The target is a DUF985 domain-containing protein.

Target sequence: MTTAKSTEQAGATHPVDELIRRFGLEPHPEGGYYSETYRSDKLIRRDGAPASEGPRTASTAIYFLLANGAYSTWHRIRSDELWHFYAGSPIEIHSIDERGVLSTRKLGHALDHPGTVFQAVVPAGHWFAARCSDPSTYALVGCTVAPGFEFSEFEIADVNALVDKYPLHRGIIELFRKPAAVAAASKD

Starting minibinder: SNSKKIRKILKKIFDELEPIADKLSDKEIEKRARKRFKKLMKKGKLKIKNANQRFWEEYTIQLLKVKRRSRRRAARRRRSSRRGSRRRSRRRR

This is the structural model for those sequences.
Amino acid sequence: MTTAKSTEQAGATHPVDELIRRFGLEPHPEGGYYSETYRSDKLIRRDGAPASEGPRTASTAIYFLLANGAYSTWHRIRSDELWHFYAGSPIEIHSIDERGVLSTRKLGHALDHPGTVFQAVVPAGHWFAARCSDPSTYALVGCTVAPGFEFSEFEIADVNALVDKYPLHRGIIELFRKPAAVAAASKD
Amino acid sequence: SNSKKIRKILKKIFDELEPIADKLSDKEIEKRARKRFKKLMKKGKLKIKNANQRFWEEYTIQLLKVKRRSRRRAARRRRSSRRGSRRRSRRRR
């Protein structure tokens, strides 16, 4: 049974707007909002990293907010990414490992939302995508990356190539396809 | 809102660079996209955190690289077809 959520009260603000304002969240290109809250000044090296890589910051953390039907499209990084549920409704995290195995974790308030966990790890190099289970709701999470986030290691999937490589997962891969770039999307 | 304005900047940069992306290296795409983002953000007087602007830049750059791969794949198929037919010239008497 699904009921329309009423948030209209005298003097109340919508939770999404309050979270954006309170935590200084800015639009994320995939949709939703985020803000980096922590970047370590400690420097480390990954085992076996080439000298040309240079040292890496030990860890970074963000708030990440999905709302209004937004989702995070398929992407990967070269560090583990730990997700922590903070507020809202359950969020699904889908990942594909290097052998093509699809996994789905449902992040939520484990005492209130059946079948959820408070935190989950996306291992380095795994492709992953995420959305609220109910697109009419929102979810606020924390994402901690170790070693810390670097743009040089951030990769958005070429969705056609991803489907070609993992055809058994075509359905879920296509579900998170963003429209073609704004120029190509205009043809629709 | 800032989200709509930034998406318009993304579209403008994509429209400018996509037609020529197949002739550009990775570094050339990156340099041109970042330079245009900086100019257009300044022109529009948009103020966002530097890390968020880098995310928008990276998003745009990666979309351009995906489109370039598609164009280069098509061009390689055309060259392969043409090479198969070029070896036929002979002197006439």

Every structure and binding outcome here is a computed prediction, not a measurement.

## Round 1: W56H

If W56H were made, binding would probably be severely compromised. In the starting design, W56 on binder helix 3 lies against target P27, H28 and P29 and hydrogen-bonds to the P27 backbone. With histidine, the binder cannot be placed reliably. A polar ring may be a poor partner for this proline-rich patch. The starting design remains the incumbent.

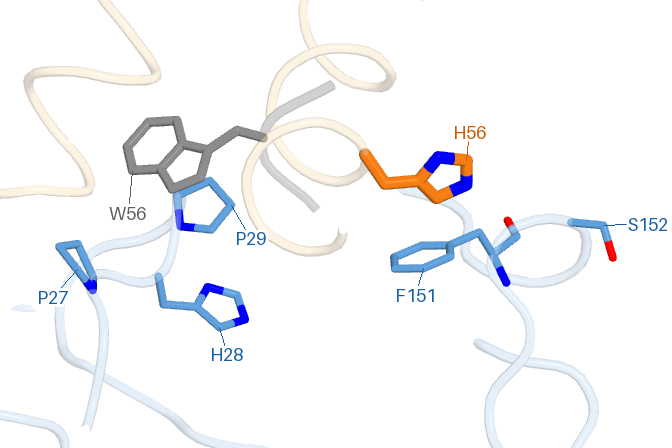
W56H overlaid on the incumbent's pose, with the old side chain gray, the new one orange, and target P27, H28, P29, F151 and S152 blue. Here and below, any dashes link polar atoms that lie close in one sampled model; the text follows the consensus of the predictions, so the two can differ.

## Round 2: K11L

K11L yields a binder predicted to grip the target far less firmly than the incumbent. K11, on binder helix 1, rests against target V182. Leucine would seem to suit a valine neighbor, yet no dependable binding mode emerges. The old contact does not explain the loss, and lysine stays.

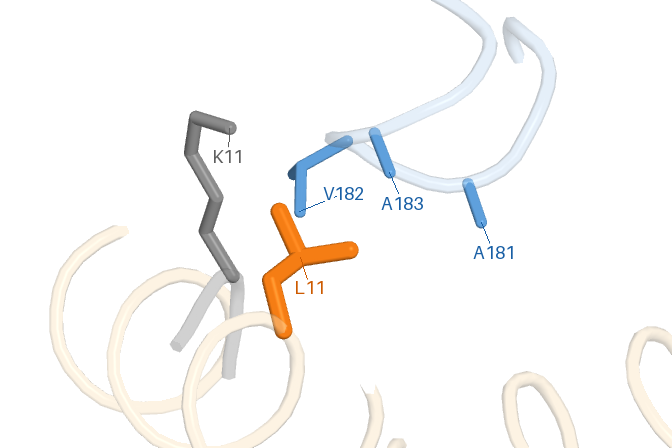
K11L overlaid on the incumbent's pose near target A181, V182 and A183.

## Round 3: Q62I

The binder bearing Q62I is expected to engage the target much less tightly than the incumbent. Q62, on binder helix 3, hydrogen-bonds to the backbone of target F154 and I156 and sits against E155 and I156. The mutant's placement is uncertain. An isoleucine side chain cannot form those bonds, which plausibly accounts for the drop.

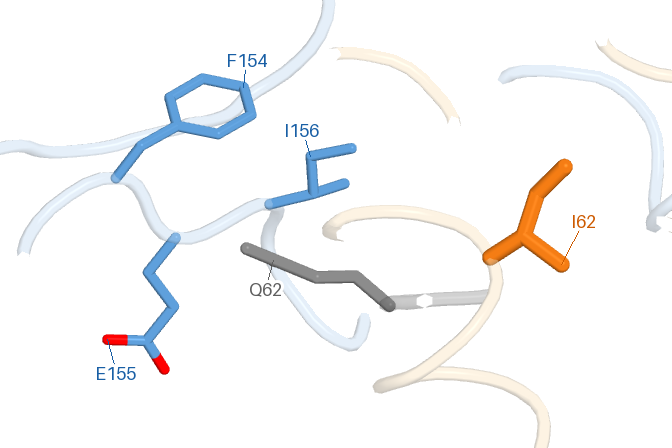
Q62I superimposed on the incumbent's pose beside target F154, E155 and I156.

## Round 4: W56V

Here's what W56V does to this binder: it leaves predicted affinity about unchanged. Valine still touches target P29 but gives up tryptophan's contacts with P27 and H28, including the backbone hydrogen bond. Elsewhere, binder Y59 gains contact with target H28 and a hydrogen bond to E30, and binder K11 reaches target A185, while binder N52, R54 and F55 lose some interactions.

Set beside W56H, this suggests that nonpolar character matters more here than size, perhaps helped by compensation from Y59. The incumbent keeps W56.

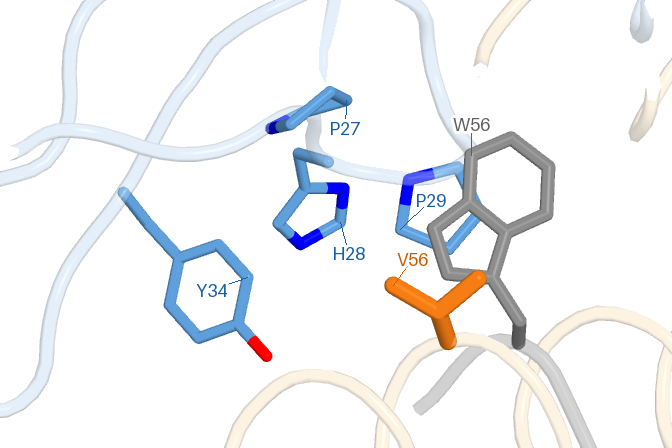
W56V beside target P27, H28, P29 and Y34.

## Round 5: R54S

With R54S, the binder likely ranks far below the incumbent. R54, on binder helix 3, leans on target F151, and the serine variant finds no convincing position on the target. Serine may be too short to replace arginine against the aromatic ring, and it also removes a positive charge.

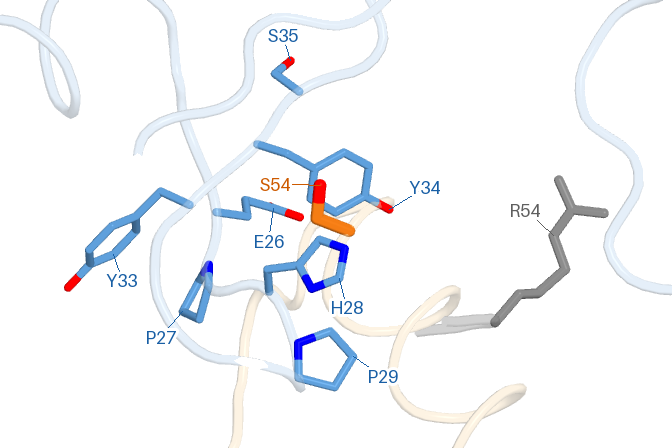
R54S overlaid on the incumbent's pose, with target E26 through P29 and Y33 through S35.

## Round 6: F14W

If F14W were made, binding would probably suffer greatly. F14, on binder helix 1, meets target A183. The larger indole may not fit against this small helical residue, but the mutant complex is too uncertain to confirm crowding. F14 is retained.

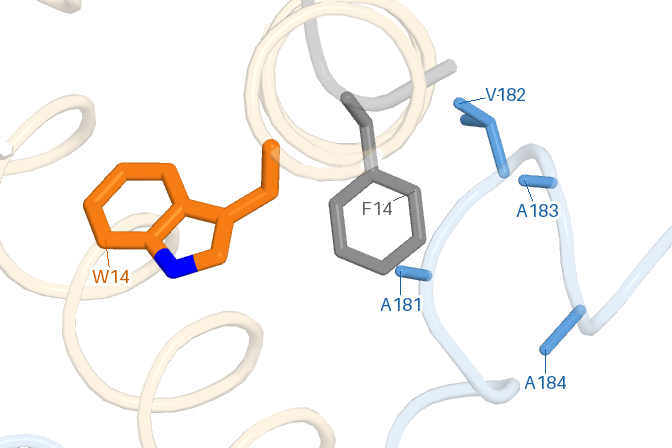
F14W superimposed on the incumbent's pose near target A181 through A184.

## Round 7: N52M

N52M yields a binder whose computed grip is far weaker than the incumbent's. N52, on binder helix 3, hydrogen-bonds to target E26 and the P27 backbone and also touches Y34. Methionine leaves the binding geometry unresolved. Its side chain has no hydrogen-bond donor, so the loss of those polar links may contribute.

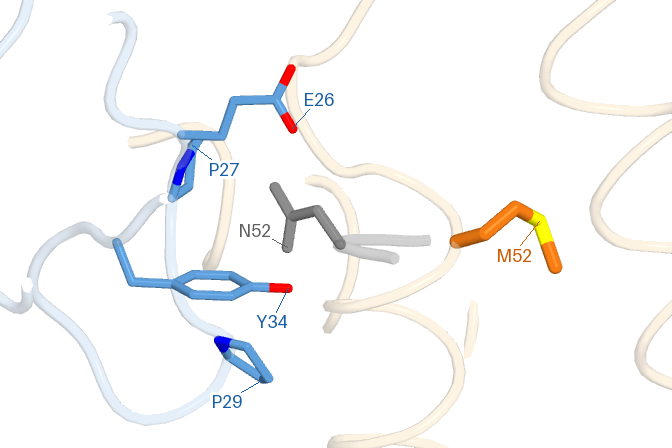
N52M overlaid on the incumbent's pose among target E26, P27, P29 and Y34.

## Round 8: N52Q

The binder bearing N52Q is predicted to engage the target far less tightly than the incumbent. Glutamine keeps the amide that asparagine offers to target E26 and P27, but carries it one methylene farther out, and again no trustworthy complex forms. Since both longer replacements fare badly, the site seems to depend on asparagine's short reach.

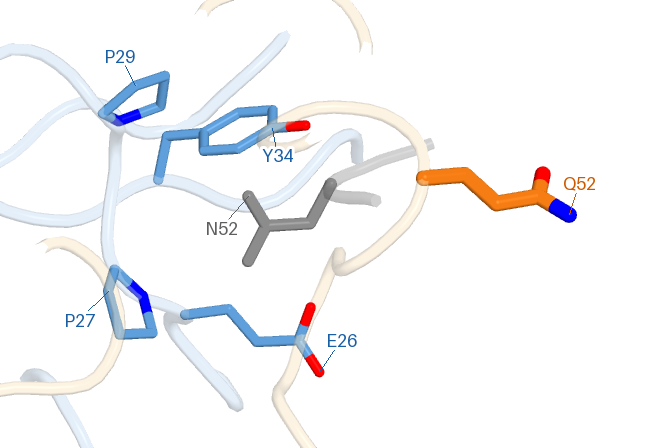
N52Q laid onto the incumbent's pose among target E26, P27, P29 and Y34.

## Round 9: E58Q

Here's what E58Q does in the model: it lowers affinity. E58, on binder helix 3, sits against target F151. Glutamine preserves that contact and adds a hydrogen bond to the F151 backbone. One turn away, however, binder Q62 loses its contact with target E155 and its bond to the I156 backbone. The local gain apparently does not repay that disturbance, and E58 stays.

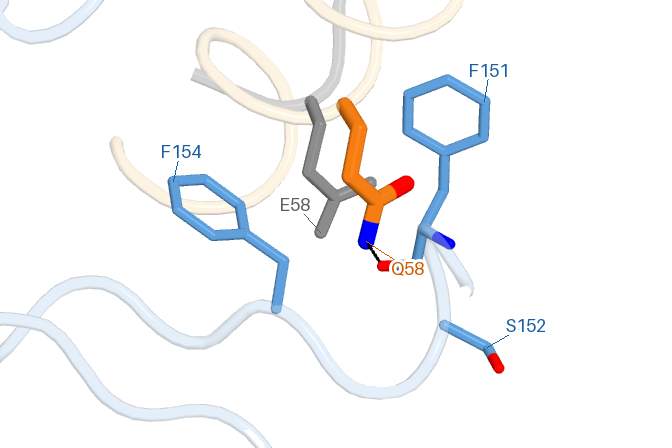
E58Q beside target F151, S152 and F154.

## Round 10: L63Y

With L63Y, the design likely falls far below the incumbent as a binder. L63, on binder helix 3, only grazes target A181, and the tyrosine variant has no well-defined docking position. There may be little room for a bulky polar ring, although so faint a contact is thin evidence.

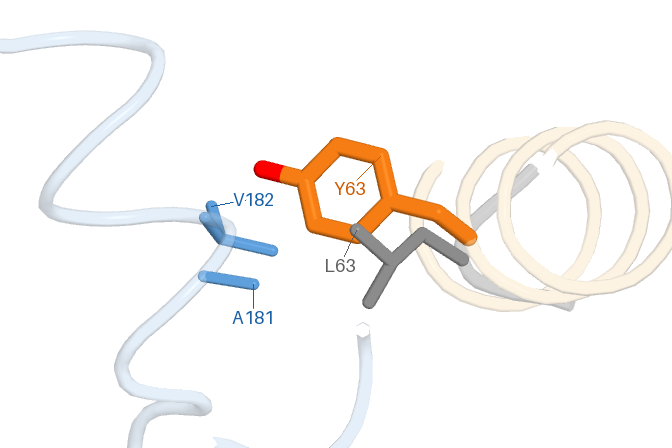
L63Y near target A181 and V182.

## Round 11: R54F

If R54F were made, binding would probably be sharply reduced. Phenylalanine could in principle stack on target F151, which binder R54 touches, but the mutant settles into no reliable arrangement. An aromatic ring appears not to substitute for arginine's charge or flexible reach.

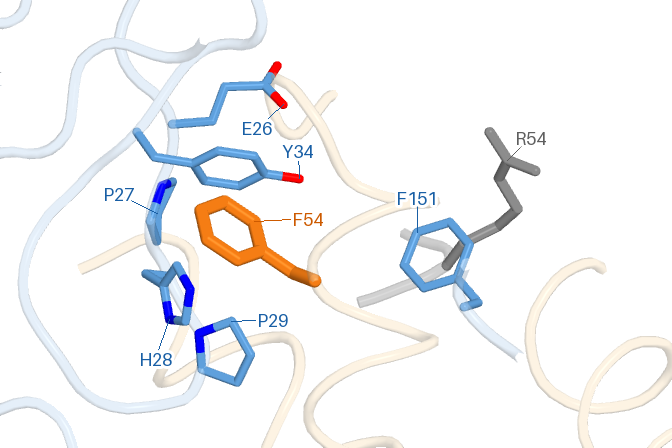
R54F overlaid on the incumbent's pose, with target E26 through P29, Y34 and F151.

## Round 12: R54I

R54I yields a binder expected to hold the target far less firmly than the incumbent. Its placement is too doubtful to show whether the contact with target F151 survives. Small polar, aromatic and branched aliphatic replacements all lose heavily, pointing to something particular to arginine that its modest contact does not fully explain.

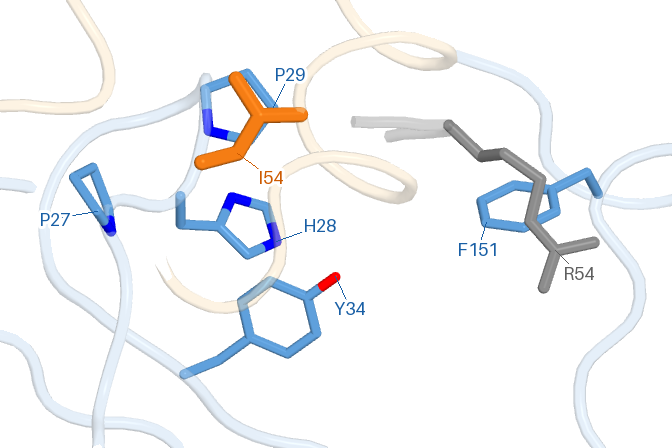
R54I superimposed on the incumbent's pose, with target P27, H28, P29, Y34 and F151.

## Round 13: K47R

The binder bearing K47R is modelled as engaging the target much less tightly than the incumbent. K47 lies in a binder loop and has no persistent partner on the target. Arginine preserves the charge, yet the binder can no longer be positioned with any certainty. The contacts offer no explanation.

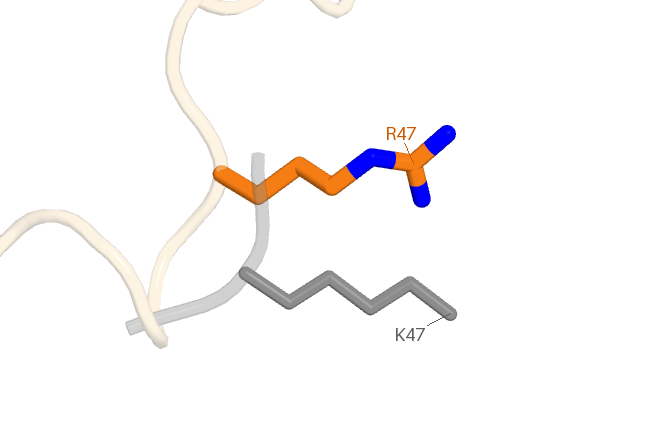
K47R overlaid on the incumbent's pose, with no target residue near enough to draw.

## Round 14: K49V

Here's what K49V does to predicted affinity: it lowers it. Binder loop residue K49 hydrogen-bonds to target S35 and the G24 backbone, and it lies against target E26, bonding to it through its own backbone. The valine variant gives no credible complex, so it is unclear whether the cost comes from lost contacts or from a β-branched residue constraining the loop. The starting design is still the incumbent.

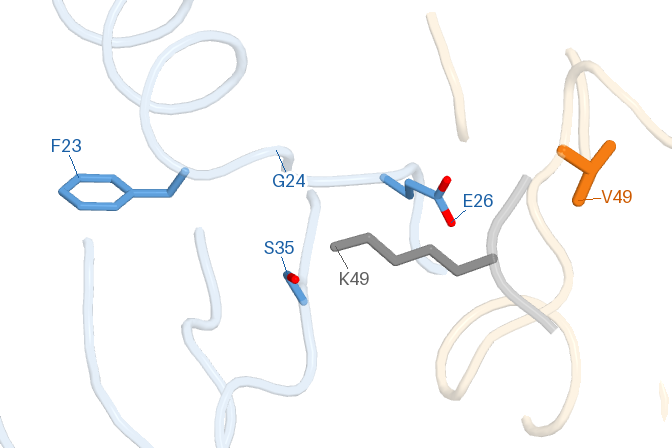
K49V laid onto the incumbent's pose near target F23, G24, E26 and S35.

## Round 15: Y59R

With Y59R, the binder likely ranks far beneath the incumbent. Y59, on binder helix 3, spans target P29, E30 and I156. Arginine might be expected to pair with E30, but no clear binding mode results. The tyrosine ring probably suits the nonpolar proline and isoleucine surfaces better than a charged chain does.

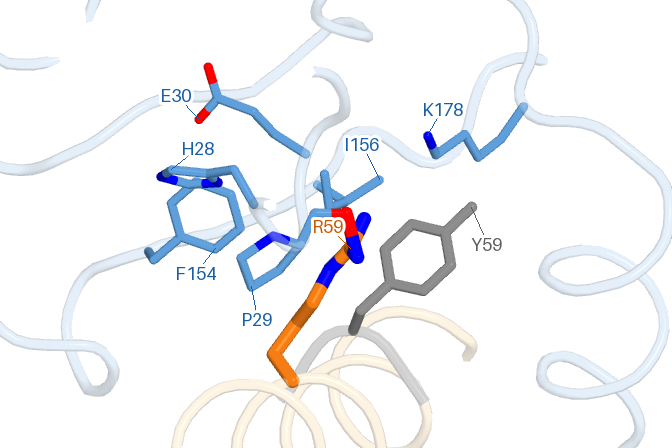
Y59R among target H28, P29, E30, F154, I156 and K178.

## Round 16: K49L

If K49L were made, binding would probably be greatly improved. Leucine gives up the loop lysine's interactions with target G24, E26 and S35 and makes no lasting contact of its own. The binder shifts on the target. Binder S3 trades contact with target P27 for a hydrogen bond to E26, binder R7 comes against P27, and binder Q62 reaches target F151. Binder N52 loses its bond to the P27 backbone, and binder R54 leaves F151.

The benefit therefore seems indirect. Removing lysine is not enough, given K49V, so leucine may allow a loop shape that valine disfavors. K49L is carried forward as the new incumbent.

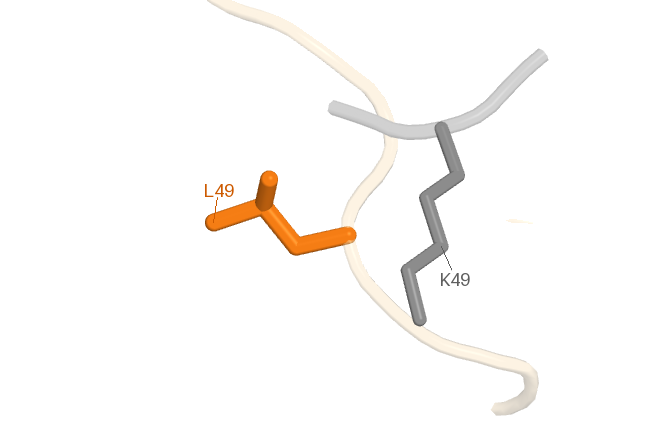
K49L with the previous binder laid onto the new pose and no target residue near enough to draw.

## Round 17: F55W

F55W yields a binder predicted to grip the target less firmly than the K49L incumbent. F55, on binder helix 3, nestles among target H28, P29, F149, F151 and F154. Tryptophan touches the same residues, so the contacts alone do not explain the decline. The larger ring may fit this aromatic pocket less comfortably, and F55 stays.

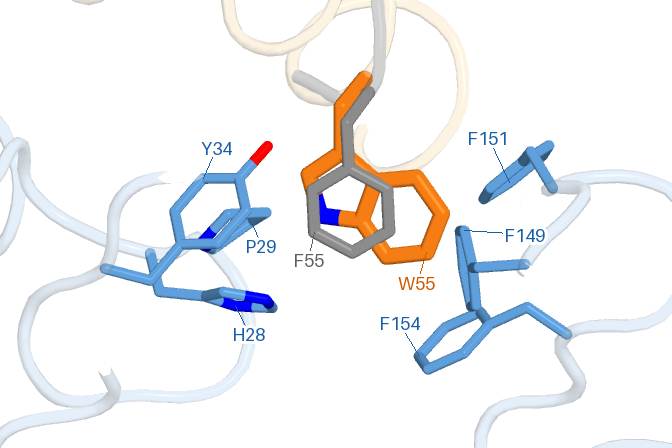
F55W among target H28, P29, Y34, F149, F151 and F154.

## Round 18: K67I

The binder bearing K67I is expected to engage the target more tightly than the incumbent. Neither lysine nor isoleucine at this position on binder helix 3 touches the target consistently. Elsewhere, binder K11 gains contact with target A183 and binder V66 with target I156, while binder N52 loses its hydrogen bond to target E26. Isoleucine may adjust how the binder's helices sit, bringing nonpolar surfaces closer to the target. K67I is kept.

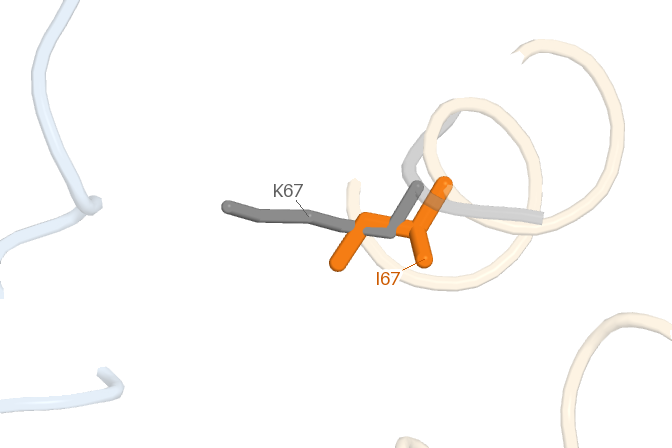
K67I, with no target residue close enough to be shown.

## The best design

The best design overall is K49L+K67I. It is predicted to bind far better than the starting design, and its interface is modelled with confidence.

Final sequence: SNSKKIRKILKKIFDELEPIADKLSDKEIEKRARKRFKKLMKKGKLKILNANQRFWEEYTIQLLKVIRRSRRRAARRRRSSRRGSRRRSRRRR

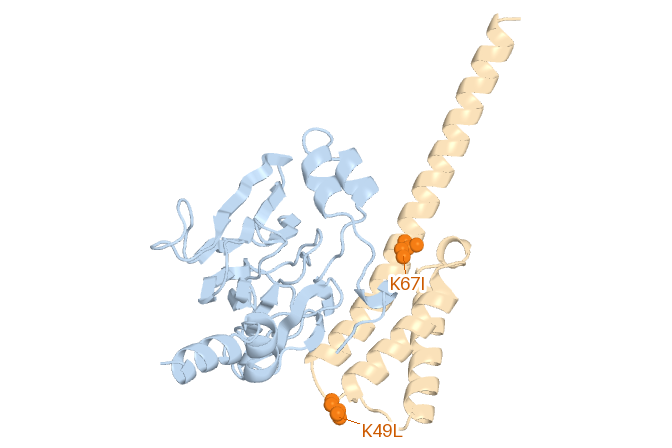
The final complex, with the target pale blue, the binder pale orange and the K49L+K67I side chains as orange spheres.

## What this target wants from a binder

The predictions favor an interface carried by binder helix 3, with a nonpolar center. Binder F55 occupies the pocket of target H28, P29, Y34, F149, F151 and F154, where phenylalanine is preferred to tryptophan. Binder Y59 lays its ring across target P29, E30, F154 and I156. Binder position 56 seems to need a nonpolar side chain against target P29, with tryptophan and valine about equal.

Around that center, the predictions favor specific polar side chains on the binder: glutamine at 62 to hydrogen-bond to the backbone of target F154 and I156, a short asparagine at 52 beside target Y34, and glutamate at 58 against target F151. Farther along, binder S70 hydrogen-bonds to target D158 and N160, and binder R73 and R77 form salt bridges with target D164, though these positions are untested. On binder helix 1, K11 and F14 cover the target's V182 and A183 patch, and the untested R7 pairs with target D188.

The predicted gains come from leucine at binder position 49 and isoleucine at 67, both without steady target contact, which suggests that they help seat the rest of the interface. The predictions disfavor larger rings at binder positions 14 and 55, tyrosine at 63, longer side chains at 52, histidine at 56, glutamine at 58, arginine at 59, isoleucine at 62 and valine at 49. In the starting design they also reject K11L, K47R and every tested replacement of R54, so sparse contact does not make a position safe to change.